Mutating a nanobody against a VRR-NUC domain protein

The target was a VRR-NUC domain-containing protein from Bacillota, possibly a single domain of it. Its binding site was mostly helical and rich in charged side chains, with strands and the start of the chain also contributing.

Target sequence: MLEKELEGLLREETRRQGGRCFKWTSPGNTGVPDRIVILPKGKVGFVELKQAGKKPTRNQVLQLNRLLKLGCRVYLLDREVDIKEVLADIAKGGRPGARWKEQRL

Starting nanobody sequence: QVQLQESGGGLVQAGGSLRLSCAASERIFSDYFIGWYRQAPGKEREFVATITASGYTYYADSVKGRFTISRDNAKNTVYLQMNSLKPEDTAVYYCAAFDYDGDKYTDYWGQGTQVTVSS

The predicted pose of the binder on its target:
Amino acid sequence: MLEKELEGLLREETRRQGGRCFKWTSPGNTGVPDRIVILPKGKVGFVELKQAGKKPTRNQVLQLNRLLKLGCRVYLLDREVDIKEVLADIAKGGRPGARWKEQRL
Amino acid sequence: QVQLQESGGGLVQAGGSLRLSCAASERIFSDYFIGWYRQAPGKEREFVATITASGYTYYADSVKGRFTISRDNAKNTVYLQMNSLKPEDTAVYYCAAFDYDGDKYTDYWGQGTQVTVSS
């Protein structure tokens, strides 16, 4: 699966759940996550998309860790079968579920 | 001009099969996700299946194992093979196309084709 296809599947599933999935950049801050997912009632998660077997770059790791330290929900997504689980975890709010609780970046 | 055109709907007995077709313009077929949604009377439109340009398929849980989405690149056509049909599959089925990348959310929808499954 191409990374852009995985990104599109995430975006469309987010939309079906009543949310928005925005591509974003932060000028001067390389490596921010590819997507911000916003679900109803203000449930927000940051999602980094990867092709299977690829790892985040050094700058991506730094930015993801900064978001984690601030208490944000952060996810690495490399399989389409995980999309619904990631979105369900974002929708819960509060602390991430066990699988997503401590992403080692 | 029409961007997506569905065909193949009809009346079928429970347990039967139908194949829906969605003919797309060349641009839509090459650059968009193409998939199927359905809407039963009094209900919201729900996702059924989608296929990517590279041929990856994704299904709603309610149809997984019974429905198969496919594409024919030579004919710019997407198919939905529906097997083991149940009365709860009765709906208007819509072909839809969605942009891969866009925050634009430029969607294309067909006019719909009726599928009726009798018990």

The structures and binding effects described here may be plausible, but all were computed and none measured. Residues are numbered sequentially along each chain, not by an antibody scheme.

At the start, the nanobody's CDR1 residue F33 lay against target E5, G8, L9 and E12. CDR2 also met target E5, CDR3 reached target R11, R15 and R35, and the framework touched target R16 and K84. A script chose the mutations, and each trial was made on the running best.

Trial 1, S54Y in CDR2, ranked lower than the start. The serine had hydrogen-bonded to target E5 through both backbone and side chain, and with tyrosine the complex could not be modelled reliably. A bulky ring probably could not stand in for that short hydroxyl.

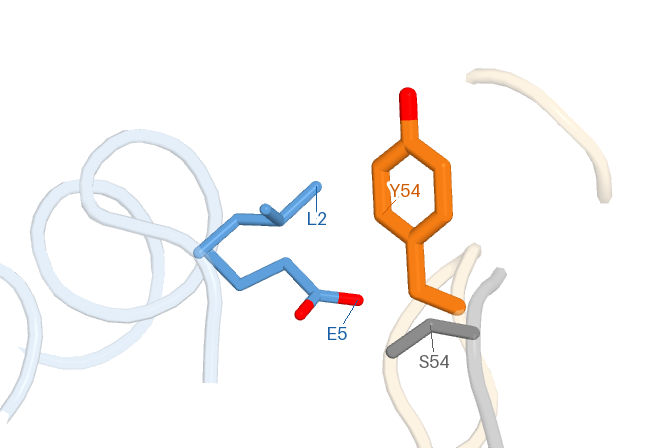
S54Y near target L2 and E5, with the old side chain gray, the new one orange and target residues blue. Here and below, any dashes link polar atoms that lie close in one sampled model; only those that persist from model to model count as bonds in the text.

In trial 2, the CDR3 mutation D101A was predicted to be harmless. Aspartate had only grazed target R11, whereas alanine rested against target K4, and nanobody D103 lost its salt bridge to target R35. Gain and loss may have cancelled, and the mutation was not kept.

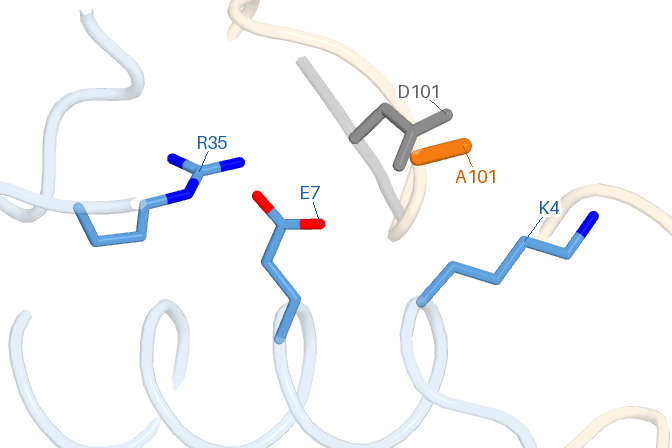
D101A with target K4, E7 and R35.

Predicted affinity was lower in trial 3, with F98V. This CDR3 phenylalanine had leaned on target E12 and R15, and the variant had no dependable placement. Valine was probably too short to cover the same surface.

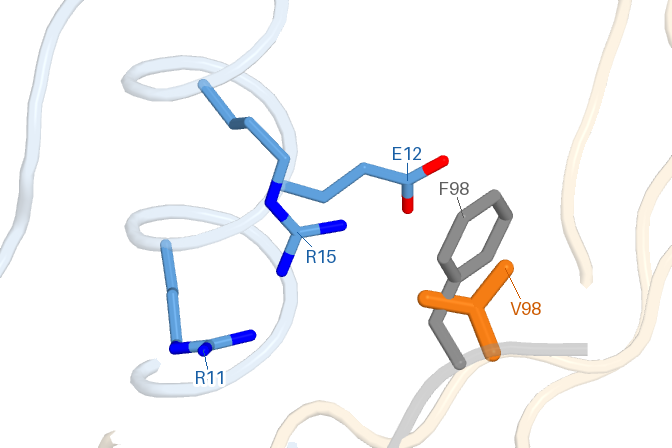
F98V beside target R11, E12 and R15.

Trial 4, D101W, was predicted to be harmful. The aspartate's light touch on target R11 gave way to an uncertain binding mode. Since alanine had been tolerated here, tryptophan's bulk was a likelier cause than the lost charge.

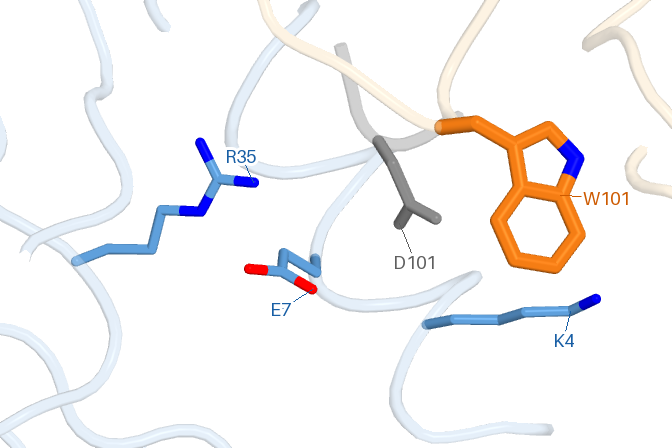
D101W with target K4, E7 and R35.

Trial 5 combined T52L+Y56H+D107E and ranked lower. In CDR2, T52 had hydrogen-bonded to target E5 and Y56 had touched target M1, while CDR3's D107 had paired with target R15. No convincing complex emerged, and no single mutation could be blamed.

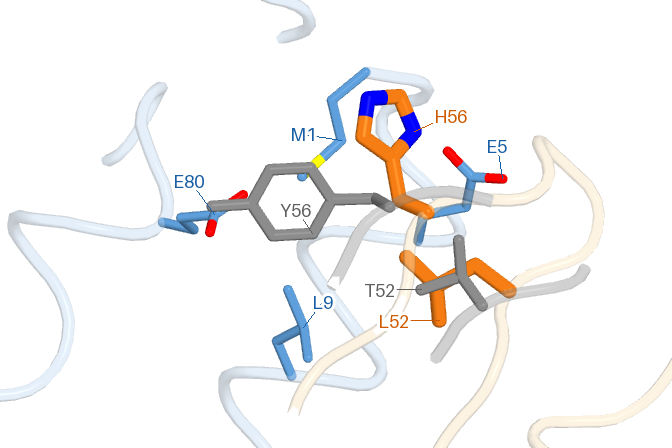
T52L and Y56H near target M1, E5, L9 and E80.

D31R+G102D, in trial 6, ranked higher and became the running best. In CDR3, glycine's backbone hydrogen bond to target R11 was replaced by aspartate salt bridges to target R11 and R35. Nanobody Y58 gained a hydrogen bond to target E13, and both Y58 and Y59 reached target K84. Position 31 in CDR1 made no lasting contact before or after. An acid beside arginines was the more obvious explanation, though neither mutation was tested alone.

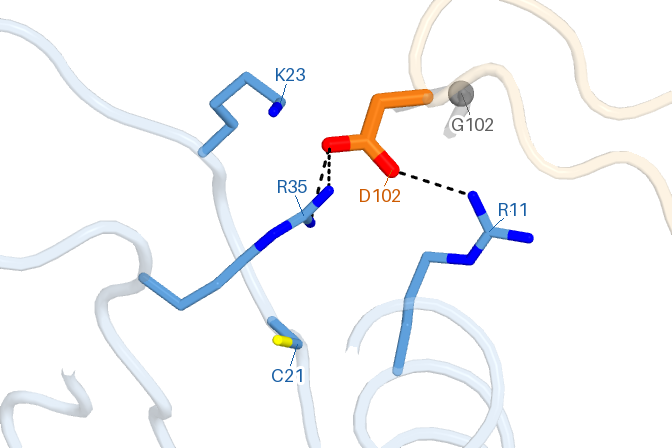
G102D among target R11, C21, K23 and R35.

Trial 7, T52V+Y105L+D107Y, lowered predicted affinity. It removed the threonine's hydrogen bond to target E5 and the aspartate's salt bridge to target R15, along with a CDR3 tyrosine that skimmed target R15 and R20. The variant could not be placed with confidence, leaving the cause unresolved.

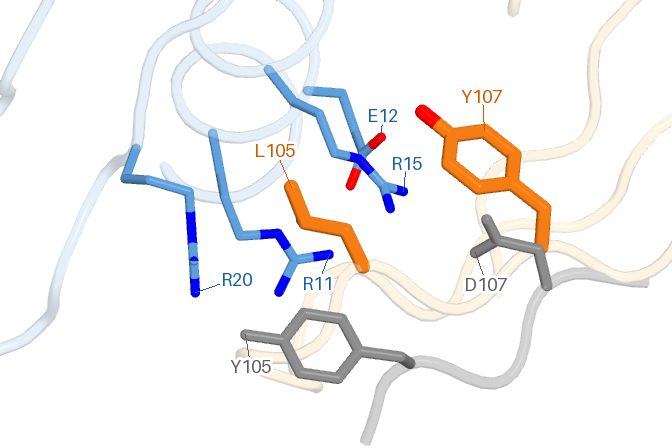
Y105L and D107Y laid onto the earlier design's pose, near target R11, E12, R15 and R20.

With Y105S in trial 8, the ranking stayed about the same, and tyrosine was retained. Its faint contacts with target R15 and R20 disappeared in the variant, and nanobody Y37 no longer pressed against target R16. The ring at 105 apparently contributed little at this stage.

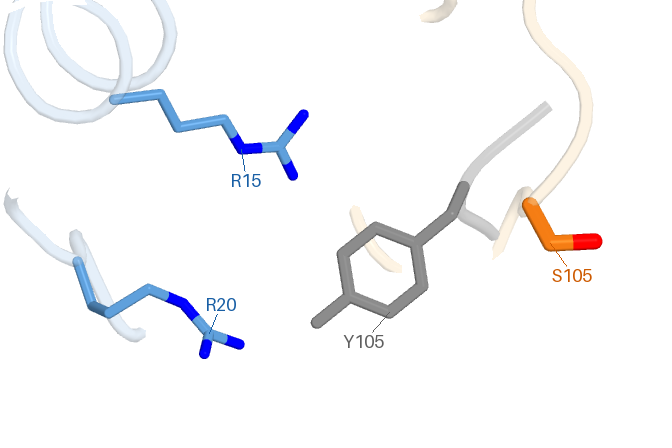
Y105S beside target R15 and R20.

Trial 9, T52W, ranked far lower. Threonine had nestled against target E5 and L9, hydrogen-bonding to the glutamate, and tryptophan yielded no trustworthy arrangement. There was probably too little room against the helix for its rings.

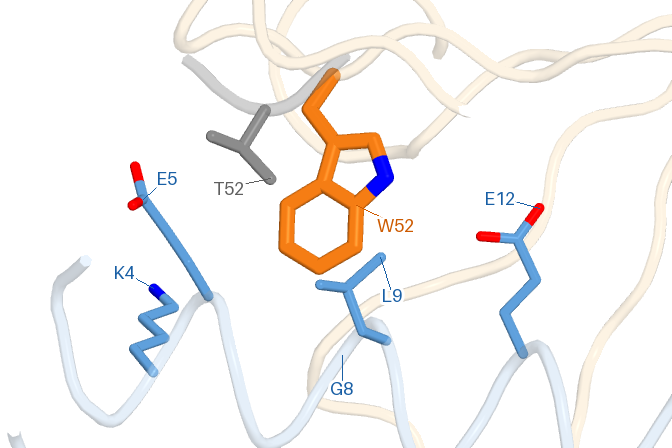
T52W facing target K4, E5, G8, L9 and E12.

In trial 10, T52V+A53P+Y56S was predicted to be helpful, and all three CDR2 mutations were carried forward. Valine kept threonine's contact with target E5 and L9, but not its hydrogen bond. Proline, which lacks a backbone NH, gave up alanine's hydrogen bond to target E5. Serine still touched target M1, without tyrosine's bond to its backbone. These losses did not explain the gain, though proline may have stiffened the loop in a useful shape.

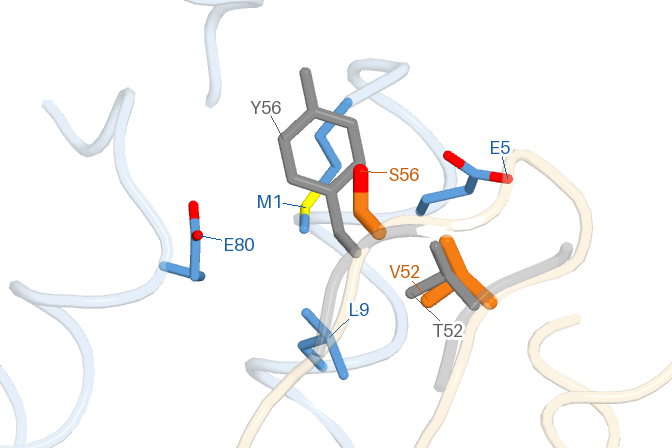
T52V and Y56S near target M1, E5, L9 and E80.

Predicted affinity was far lower for trial 11, S54R+Y100S+D102I. Arginine lay against target L2 and E5 without serine's hydrogen bonds. In CDR3, position 100 traded contact with target K4 for a brush with target R11, and position 102 exchanged its salt bridge to target R35 for a backbone bond to R11. Nanobody S56 also left target M1. Any of these losses could have contributed.

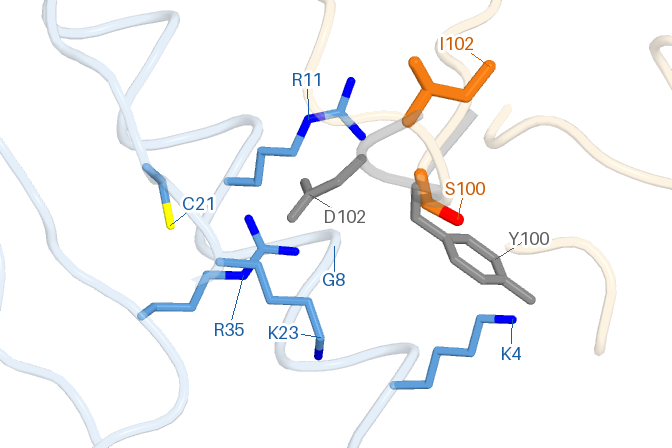
Y100S and D102I with target K4, G8, R11, C21, K23 and R35.

Trial 12, D102Y, was predicted to be harmless and was not adopted. Tyrosine's backbone hydrogen-bonded to target R11, while the salt bridge to target R35 passed from nanobody D102 to D103. The neighboring acid seemed able to compensate.

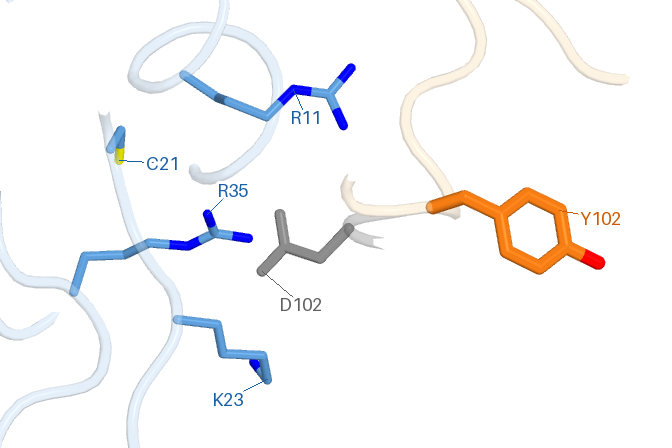
D102Y among target R11, C21, K23 and R35.

Trial 13 tested D107Y alone, which ranked higher and joined the running best. A salt bridge to target R15 gave way to a hydrogen bond to target E12. Nanobody Y37 also switched from target R16 to E12, and nanobody D99 lost its backbone bond to target R11. Tyrosine's reach toward the glutamate may have outweighed the lost charge pair. Both this mutation and T52V had been in trial 7, so a combination's result said little about its parts.

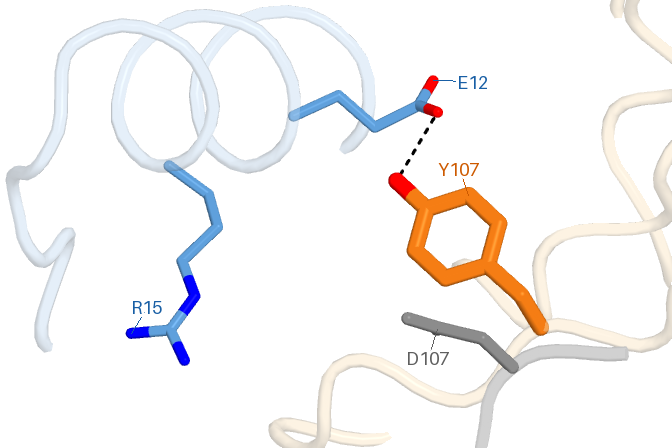
D107Y beside target E12 and R15.

S30R, in trial 14, raised predicted affinity and was kept. Neither residue at this CDR1 position held a steady contact with the target. Elsewhere, nanobody Y37 regained its hydrogen bond to target R16, Y58 reached target I83, and P53 eased away from target E5. The contacts offered no direct explanation.

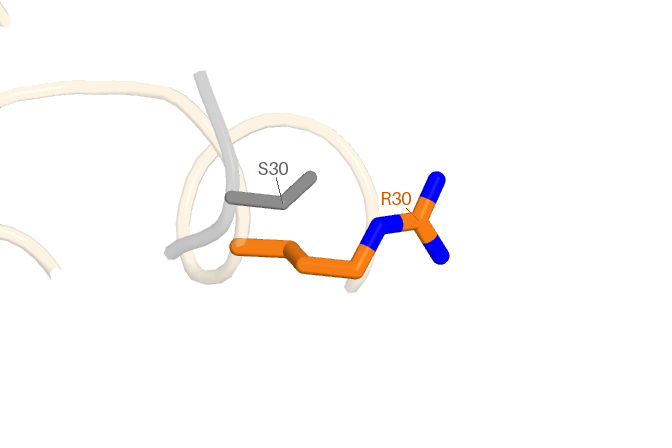
S30R, with no target residue close enough to be drawn.

Trial 15, D103Y, was predicted to be harmful. By now this CDR3 aspartate bridged to target R11 and R35, whereas tyrosine scarcely reached R11. Nanobody Y105 gained contact with target E12 but lost its bond to the backbone of target R11. Removing the loop's main charge partner for these arginines probably accounted for the drop.

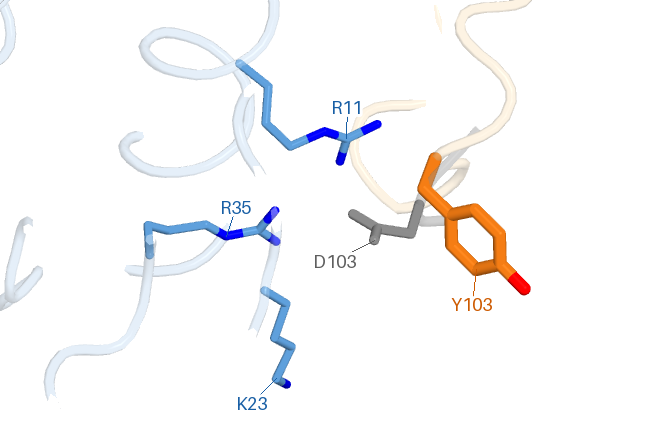
D103Y near target R11, K23 and R35.

In trial 16, P53K+Y100S ranked far lower. Lysine, like proline, only grazed target E5. Serine preserved the backbone bond to target R11 but lost the ring's contact with target K4 and E5. Despite some new contacts elsewhere, nanobody D103 parted from target R11 and Y58 from target I83. Both trials containing Y100S fell steeply, suggesting that the ring mattered, although the mutation was never isolated.

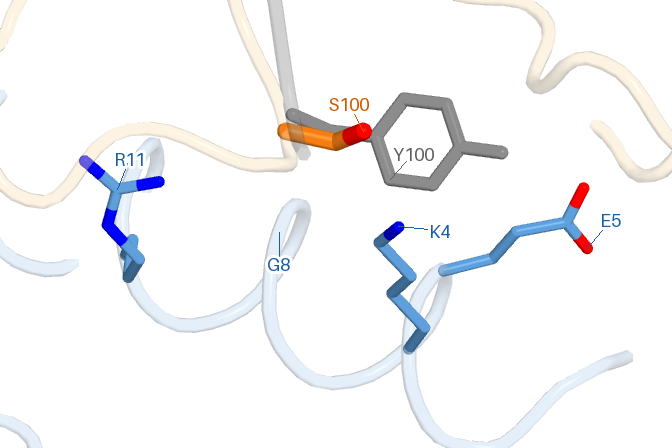
Y100S beside target K4, E5, G8 and R11.

The overall best was the design from trial 14, carrying S30R+D31R+T52V+A53P+Y56S+G102D+D107Y. It ranked far higher than the start, and its interface was modelled with confidence.

Final nanobody sequence: QVQLQESGGGLVQAGGSLRLSCAASERIFRRYFIGWYRQAPGKEREFVATIVPSGSTYYADSVKGRFTISRDNAKNTVYLQMNSLKPEDTAVYYCAAFDYDDDKYTYYWGQGTQVTVSS

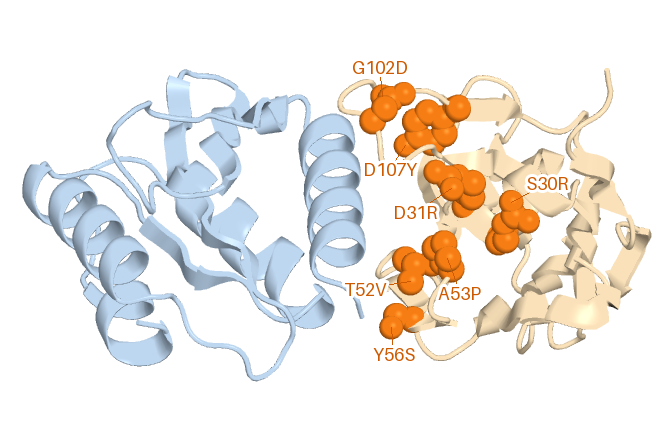
The final complex, with the target pale blue, the nanobody pale orange and side chains that differ from the start as orange spheres.

Against this target, the predictions favored aromatic side chains along the helices. Nanobody F33, F98 and Y100 covered the stretch from target K4 to E12, while Y107 and Y58 hydrogen-bonded to target E12 and E13, respectively. Framework Y37 and F47 met target R16, and D61 paired with target K84. CDR2 did best with compact residues near target E5: valine at 52 and serine at 54, in a loop that also carried P53 and S56. Target R11 and R35 favored an acidic CDR3 offering backbone hydrogen bonds, with aspartate more clearly needed at 103 than at 102. Arginine at nanobody position 30 was predicted to help without a steady contact. The predictions argued against bulky rings at nanobody positions 52, 54, 101 and 103, against shrinking F98 and, less certainly, against shrinking Y100.